# Recognition of a tRNA methylthiotransferase by a nanobody

The surface covered by this nanobody consisted mainly of β-strands, bordered by helix and loop, with hydrophobic side chains lying among polar and acidic ones. It belonged to tRNA-2-methylthio-N(6)-dimethylallyladenosine synthase from Bacillales. All structures and outcomes described here were predicted by computation, and none was tested experimentally.

Target sequence: MKDNVPMDVKKERLARLNALVNEISAKKNLDYQDQIVEVLVEGESKKNPEVLAGRTRTNRLVNFKAPKSLIGKIVFVKVTEAKTWSLTGELVEMAEVKGL

Starting nanobody: QVQLQESGGGLVQSGGSLRLSCAASRNISNFLMMGWYRQAPGNQRELVASIASDGGTNYVDSVKGRFTISRDIAENTVYLQMNSLNPEDTAVYYCKGFLPSGPTVNPYWGKGTQVTVSS

This is the structural model for those sequences.
């Protein structure tokens, strides 16, 4: 018998939990800004077929432009933008390295 | 402190061979990938060959069949055997490695070794 909480209070508690989860996710993703991550390439992005999507070992979603031949492979991606629920980056192993 | 040190560069005649070595200050089995890059004057640095932690190798088309990347875990060294050299192979050759750092990966570069192929 746990359902003695009014529905408007249940909705408010859920909204507060979701806001906290979003804030924690966004904060953790900021730690990846300008860092290189190892990504298992899973497939094409839903919004842009030239963009591949993959996951880090910590299960972070990473989007980056790369050839479709890399699907199923492990690559290195430099994170250029950390969003609340995803990372955007550039392929490092296939990218040219300028000046040293 | 992670250090990569290349050696084995020099002057060689066209058609000749050189073997480059990259000695690491860390156990090379801990690198997710190691590889060789080169930079000719006026050009961007480009990948030549790489070797993954599982021993899998990759080569750019211009060196396939002529160059071989390998490693000796006991000597903590990665090699690039370069055969049938031509003047277009003239460049500074750099060793690179990727080490995990928690949830991310850090790249490390050597200082480079000059390879000069005369006609």
């Amino acid at each position: 018998m746990k359902d003695n909480v009014p529905m408007d209070v249940k909705k408010e508690r859920l909204a507060r939990l979701n806001a906290l989860v979003n804030e924690i996710s966004a904060k953790k993703n900021l730690d990846y800004q300008d860092q290189i991550v190892e990504v298992l390439v899973e497939g094409e992005s839903k919004k842009n077929p030239e963009v591949l999507a993959g996951r880090t070992r910590t299960n972070r979603l990473v989007n980056f432009k790369a050839p479709k031949s890399l699907i199923g492979k492990i690559v290195f991606v430099k994170v250029t933008e950390a969003k609340t629920w995803s990372l955007t980056g550039e392929l490092v192993e296939m990218a040219e390295v300028k000046g040293l | 402190q992670v250090q990569l040190q290349e050696s084995g560069g020099g002057l060689v005649q066209s058609g000749g061979s050189l073997r480059l070595s990259c000695a690491a200050s860390r156990n090379i089995s801990n690198f997710l990938m190691m590889g060789w890059y080169r930079q000719a004057p006026g050009n961007q640095r480009e990948l030549v060959a790489s070797i993954a932690s599982d021993g899998g190798t990759n080569y750019v088309d211009s060196v396939k069949g002529r160059f071989t990347i390998s490693r000796d875990i006991a000597e903590n060294t990665v090699y690039l055997q370069m055969n049938s050299l031509n003047p277009e192979d003239t460049a500074v050759y750099y060793c690179k490695g990727f080490l995990p750092s928690g949830p991310t990966v850090n790249p490390y570069w050597g200082k480079g070794t000059q390879v000069t192929v005369s006609s």

Residues are numbered sequentially along each chain, without an antibody numbering scheme. Each step made substitutions in the working design, the best binder up to that point.

1. S101R+P107E altered the binder's CDR3, where Ser101 had no steady partner and Pro107 rested on target Ile36. With the pair introduced, binding was predicted to improve, and the variant became the working design. Glu107 still lay against Ile36, Arg101 made no lasting contact, and binder framework residue Tyr37 gained a hydrogen bond to target Glu93. The benefit may have been indirect and could not be assigned to either substitution.

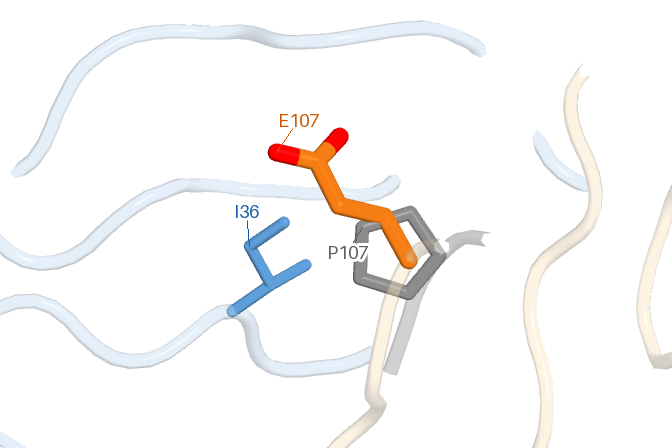
P107E is shown beside target Ile36, with the old side chain gray, the new one orange and the target blue. Dashes in these pictures mark polar contacts in a single prediction; the description keeps to bonds found in a majority of the models.

2. S50I+N58W+P103D changed CDR2 and CDR3. Binder Ser50 had no steady contact, Asn58 lay against target Val97, and Pro103 against target Tyr32. The binder bearing these substitutions was predicted to engage the target far more tightly than the working design, and all were carried forward. Ile50 met target Glu93, Met94 and Val97, while Trp58 covered Met94 and Val97. Asp103 hydrogen-bonded to Tyr32 and touched target Thr58. Burial of the methionine and valine and the added polar bond plausibly helped, although their shares were not separated.

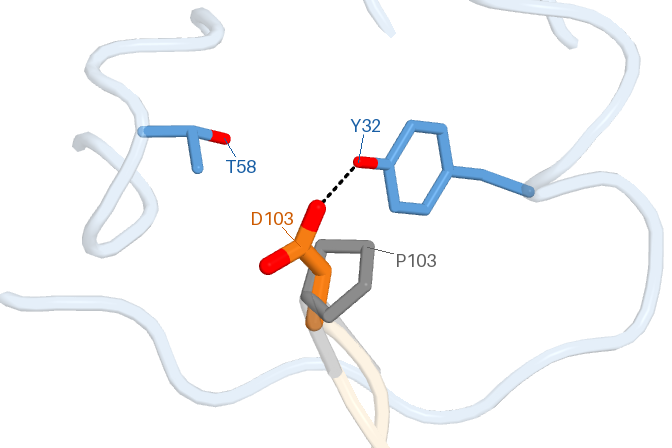
P103D is shown with target Tyr32 and Thr58.

3. V105I enlarged a CDR3 valine that formed a backbone-to-backbone hydrogen bond with target Ile36 and nestled against Ile36 and Phe76. Predicted affinity following the substitution turned out much lower, and valine stayed. Ile105 kept those interactions and also reached target Val37 and Glu38, but binder Leu32 lost its contact with Glu38. The extra carbon may have crowded an already filled space.

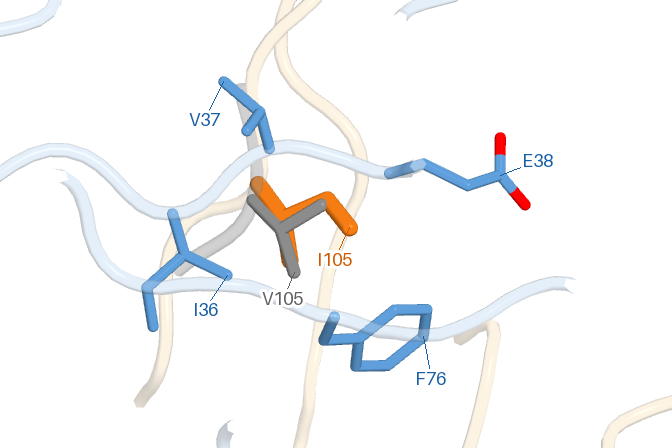
V105I is shown with target Ile36, Val37, Glu38 and Phe76.

4. F98L replaced a CDR3 ring that lay against target Phe76, Val92 and Glu93. The computed outcome for engagement of the target was a large loss, and Phe98 was retained. The variant could not be placed reliably on the target. Leucine, although hydrophobic, probably lacked the broad, flat face suited to this patch.

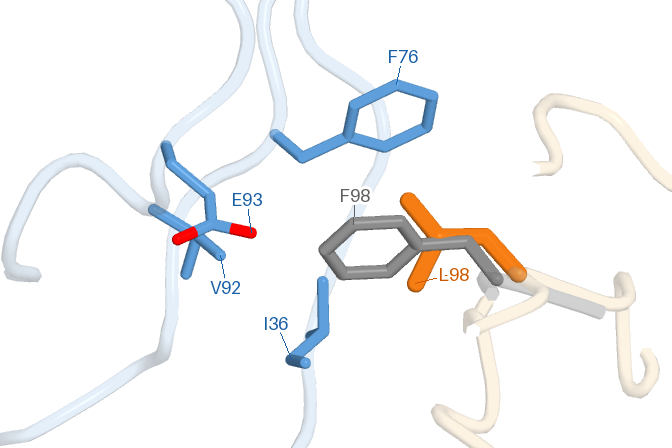
F98L is shown with target Ile36, Phe76, Val92 and Glu93.

5. T57S+E107Y changed binder Thr57, which grazed target Val97 from CDR2, and Glu107, which rested on target Ile36. Introducing them gave a steep decline in predicted binding, and neither was kept. No dependable binding arrangement emerged, so contacts offered no explanation. Tyrosine brought the greater change in size and charge, but its effect was not isolated.

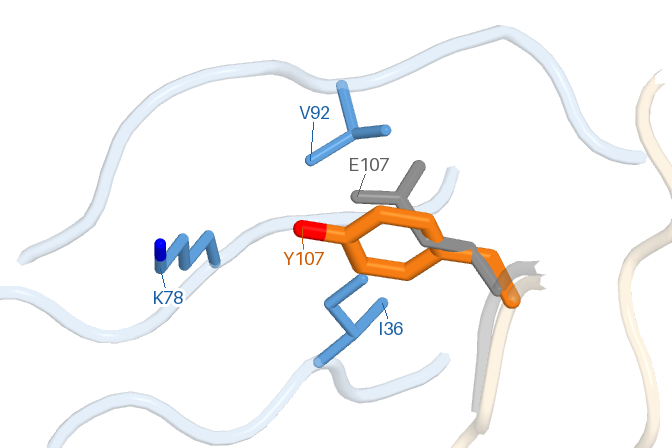
E107Y is laid onto the working design's pose, near target Ile36, Lys78 and Val92.

6. A52L+F98Y+E107P altered binder Ala52, which brushed target Ala95 and Val97 from CDR2, along with Phe98 on the target's Phe76 patch and Glu107 on target Ile36. In comparison to the working design, the variant showed a large loss of predicted affinity and was set aside. Leu52 only skimmed target Ala95 and Glu96, Tyr98 exchanged target Val92 for Ile36, and Pro107 remained on Ile36. Binder Ile50 lost target Met94 and Val97, and binder Leu32 lost target Glu38. Added bulk at position 52 or 98 may have unseated these neighbors.

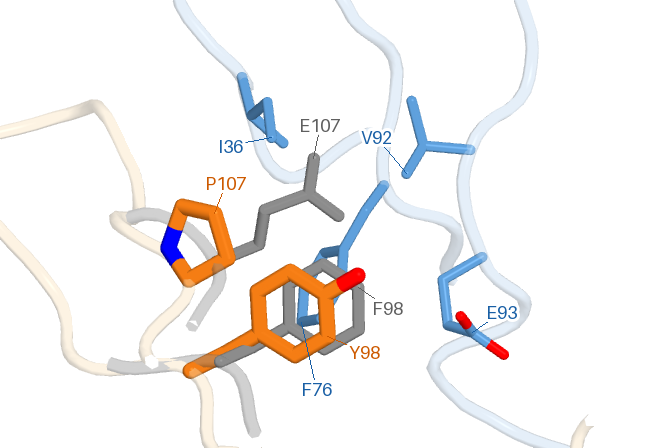
F98Y+E107P is shown with target Ile36, Phe76, Val92 and Glu93.

7. V105L replaced the binder valine lying on target Ile36 and Phe76. With leucine introduced, binding was expected to weaken greatly, and the working design stood. The modelled complex was too uncertain to interpret. Leucine is longer and lacks valine's β-branch, so it may have fitted poorly where the two backbones paired.

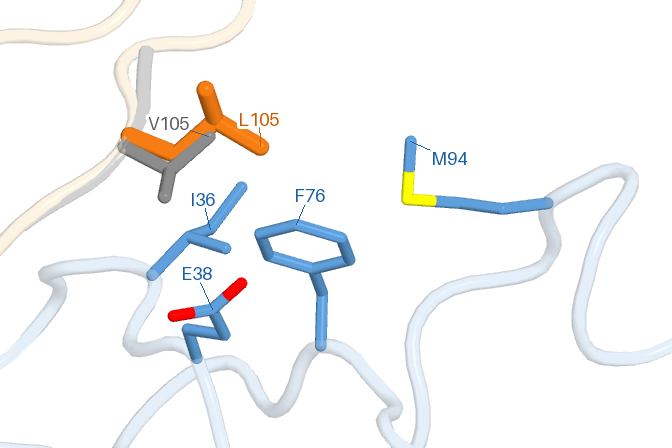
V105L is shown with target Ile36, Glu38, Phe76 and Met94.

8. G56S+V105I changed a CDR2 glycine that lightly touched target Val97, together with the valine on target Ile36 and Phe76. This binder was predicted to engage the target less tightly than the working design and was not adopted. Ser56 met target Lys98, while Ile105 kept its backbone bond and added target Glu38. Binder Leu32 lost Glu38, and binder Ile50 lost target Met94. Given step 3, isoleucine was the likelier cause.

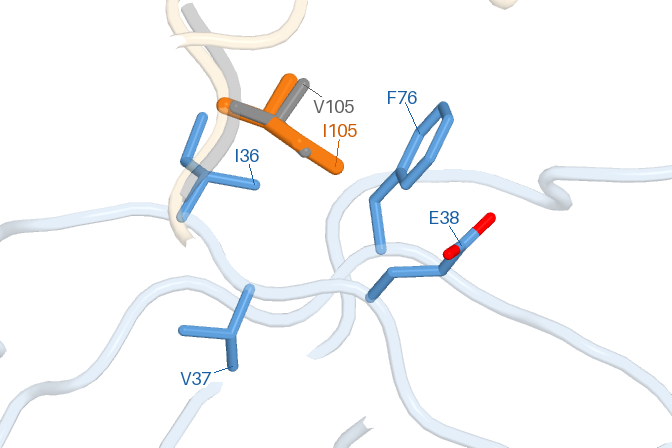
V105I is shown among target Ile36, Val37, Glu38 and Phe76.

9. L32M+F98W altered binder residues that shared target Phe76: Leu32 of CDR1 also touched target Glu38, and Phe98 also touched target Val92 and Glu93. Computed affinity turned out far lower, and both substitutions were dropped. The binder found no well-defined position. Tryptophan may have been too large for the site, although the more flexible methionine could also have contributed.

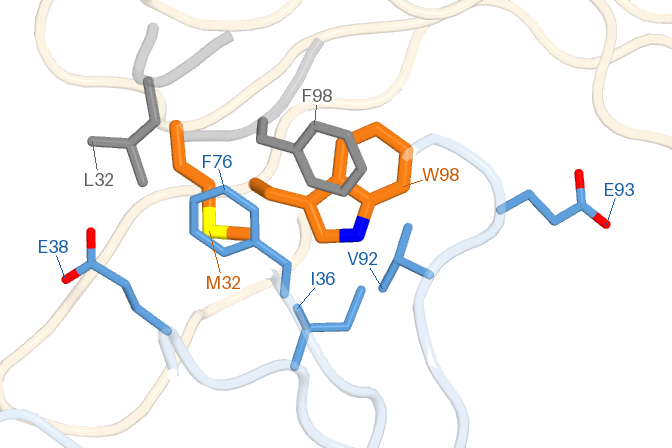
L32M+F98W is shown with target Glu38, Phe76, Val92 and Glu93.

10. L32F+F98Q placed a ring and an amide at the same binder positions around target Phe76. The predicted outcome for engagement was a large loss, leaving the working design unchanged. No trustworthy contacts could be read. Glutamine probably made a poor cover for the hydrophobic patch, but the ring at position 32 might have carried its own cost.

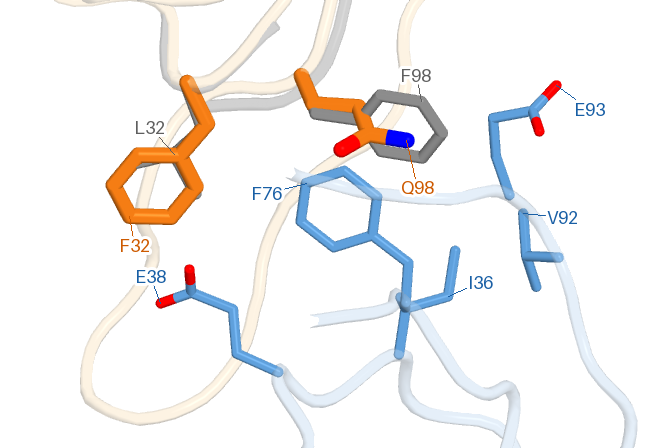
L32F+F98Q is laid onto the working design's pose, near target Glu38, Phe76, Val92 and Glu93.

11. L32N+W58L+F98I changed those positions around target Phe76 and also binder Trp58, which covered target Met94 and Val97. Introducing them brought a sharp decline in modelled binding, and none was retained. The binder's placement was uncertain. Removing nonpolar surface from all three CDRs plausibly left too little to bury against the target.

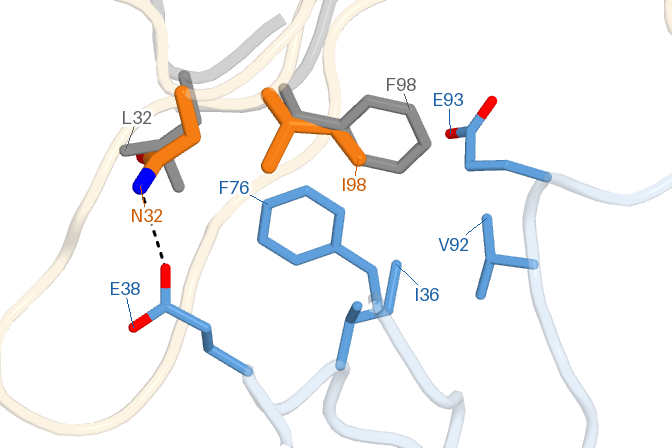
L32N+F98I is shown with target Glu38, Phe76, Val92 and Glu93.

12. G56S alone gave a side chain to the CDR2 glycine that grazed target Val97. In comparison to the working design, this binder showed a gain in predicted affinity, and the substitution was carried forward. Ser56 lay against target Lys98, although a hydrogen bond that binder Arg101 had by then formed with target Gln35 disappeared. Serine probably extended the rim of the interface, a benefit apparently masked by V105I in step 8.

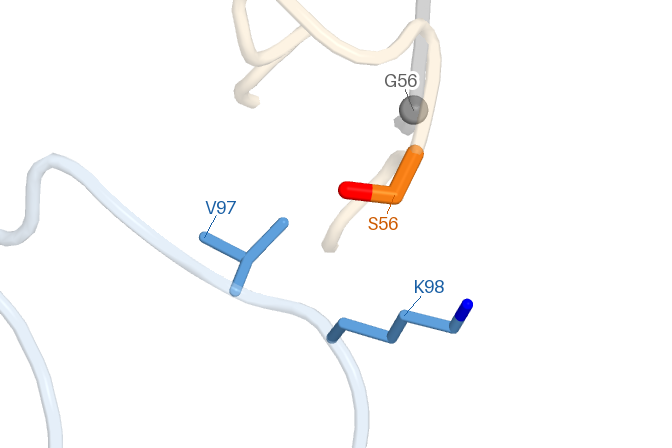
G56S is shown with target Val97 and Lys98.

13. D54Q replaced a CDR2 aspartate that made only glancing contact with target Lys98. With glutamine introduced, binding was predicted to weaken severely, so Asp54 stayed. No reliable complex was obtained, and the slight original contact did not explain so large an effect. Aspartate may have attracted the lysine at a distance or stabilized the CDR2 turn.

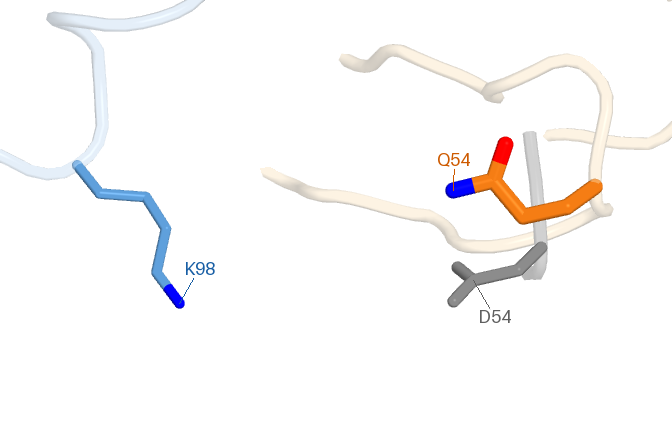
D54Q is shown with target Lys98.

14. W58D put a small acidic residue in place of the binder tryptophan covering target Met94 and Val97. The variant was modelled as engaging the target far less tightly than the working design and was discarded. Asp58 merely brushed target Glu96. Binder Leu47 and Ile50 lost target Glu93, and binder Leu32 lost target Glu38, although binder Asp103 gained a hydrogen bond to target Thr58. The substitution probably uncovered hydrophobic surface while bringing like charges together.

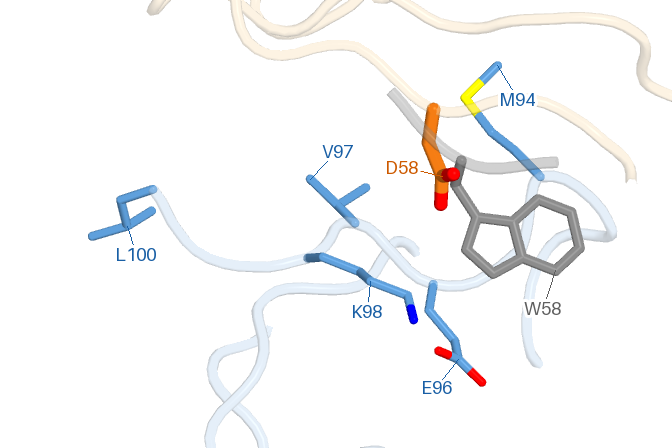
W58D is shown with target Met94, Glu96, Val97 and Lys98.

15. F98L+V105L altered binder Phe98, on target Phe76, Val92 and Glu93, and binder Val105, on target Ile36 and Phe76. Expected affinity turned out much lower, and the pair was rejected. The binder shifted: Leu105 kept its backbone bond, but Leu98 moved to target Met94, and binder Met33 left Phe76 and Glu93 for target Met94, Ala95 and Lys98. Each substitution had also fared badly alone, suggesting that shape mattered here beyond hydrophobicity.

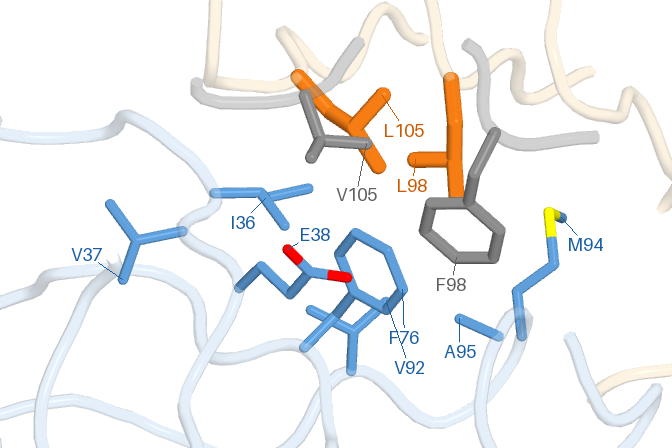
F98L+V105L is shown with target Ile36, Phe76, Val92 and Met94.

16. V105A trimmed the binder valine seated against target Ile36 and Phe76. The computed outcome for engagement was a large loss, and valine was kept. The variant had no convincing placement. Alanine probably underfilled a space that isoleucine and leucine had crowded, and it also favors an extended backbone less than valine does.

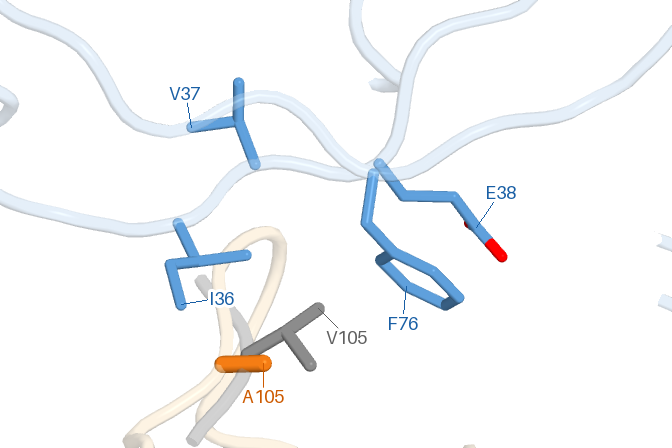
V105A is shown with target Ile36, Val37, Glu38 and Phe76.

17. S56I+F98S enlarged the binder serine beside target Lys98 and removed the ring on target Phe76, Val92 and Glu93. Introducing both produced a steep decline in predicted binding, and neither was adopted. The geometry of the complex remained unresolved. Loss of the ring was the likely cause in view of step 4, although Ile56 was not examined alone.

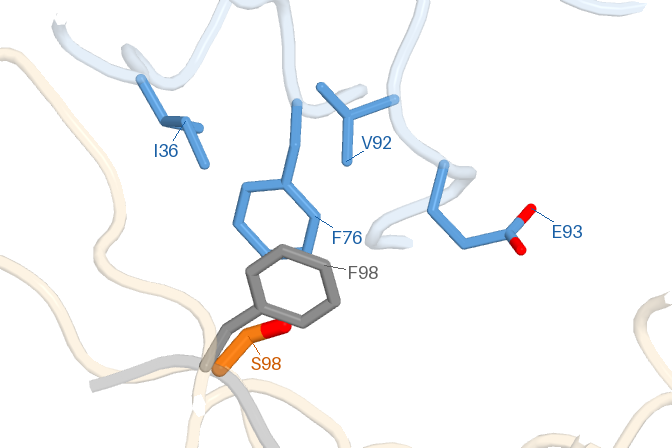
F98S is laid onto the working design's pose, near target Ile36, Phe76, Val92 and Glu93.

18. A52Y enlarged the CDR2 alanine that skimmed target Ala95 and Val97. In comparison to the working design, the variant showed a large loss of computed affinity and was not kept. Tyr52 lay on Ala95 and hydrogen-bonded to the backbone of target Met94, and binder Asp103 gained a hydrogen bond to target Thr58. However, binder Ile50 lost target Met94 and Val97, and binder Leu32 lost target Glu38. The same losses had accompanied Leu52 in step 6, suggesting that bulk here wedged the surfaces apart.

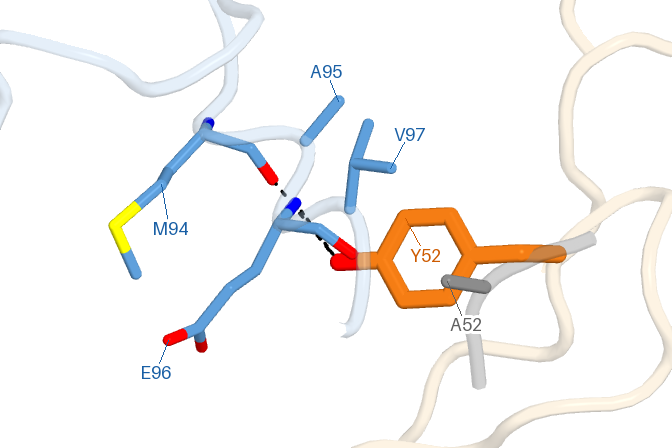
A52Y is shown with target Met94, Ala95, Glu96 and Val97.

The best design overall was the one from step 12. It carried S50I+G56S+N58W+S101R+P103D+P107E, had a confidently modelled interface, and was predicted to bind far better than the starting nanobody.

Final nanobody: QVQLQESGGGLVQSGGSLRLSCAASRNISNFLMMGWYRQAPGNQRELVAIIASDGSTWYVDSVKGRFTISRDIAENTVYLQMNSLNPEDTAVYYCKGFLPRGDTVNEYWGKGTQVTVSS

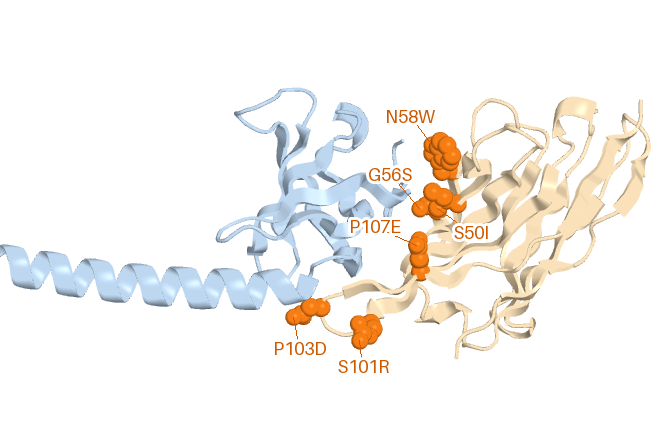
The whole final complex is shown with the target pale blue, the binder pale orange and the side chains that differ from the start as orange spheres.

The predictions favored a binder that fitted two hydrophobic areas closely. Against target Ile36, Phe76 and Val92, they favored phenylalanine at binder position 98 and valine at 105, whose backbone paired with Ile36, supported by binder Leu32 and Met33. Against target Met94 and Val97, they favored large nonpolar side chains, with tryptophan at 58 accompanied by isoleucine at 50. Binder Tyr37 and Leu47 met target Glu93 nearby. Elsewhere in the binder, the preferred residues were a small alanine at 52, aspartate at 54 and serine at 56 beside target Lys98. Binder Asp103, hydrogen-bonded to target Tyr32, was favored only as part of a combination, as were Arg101 and Glu107.

The changes to avoid were replacing binder Phe98, resizing Val105, adding bulk at 52, exchanging Asp54 for glutamine and putting a small acidic residue at 58. New contacts did not raise predicted affinity when they came at the expense of the established packing around them.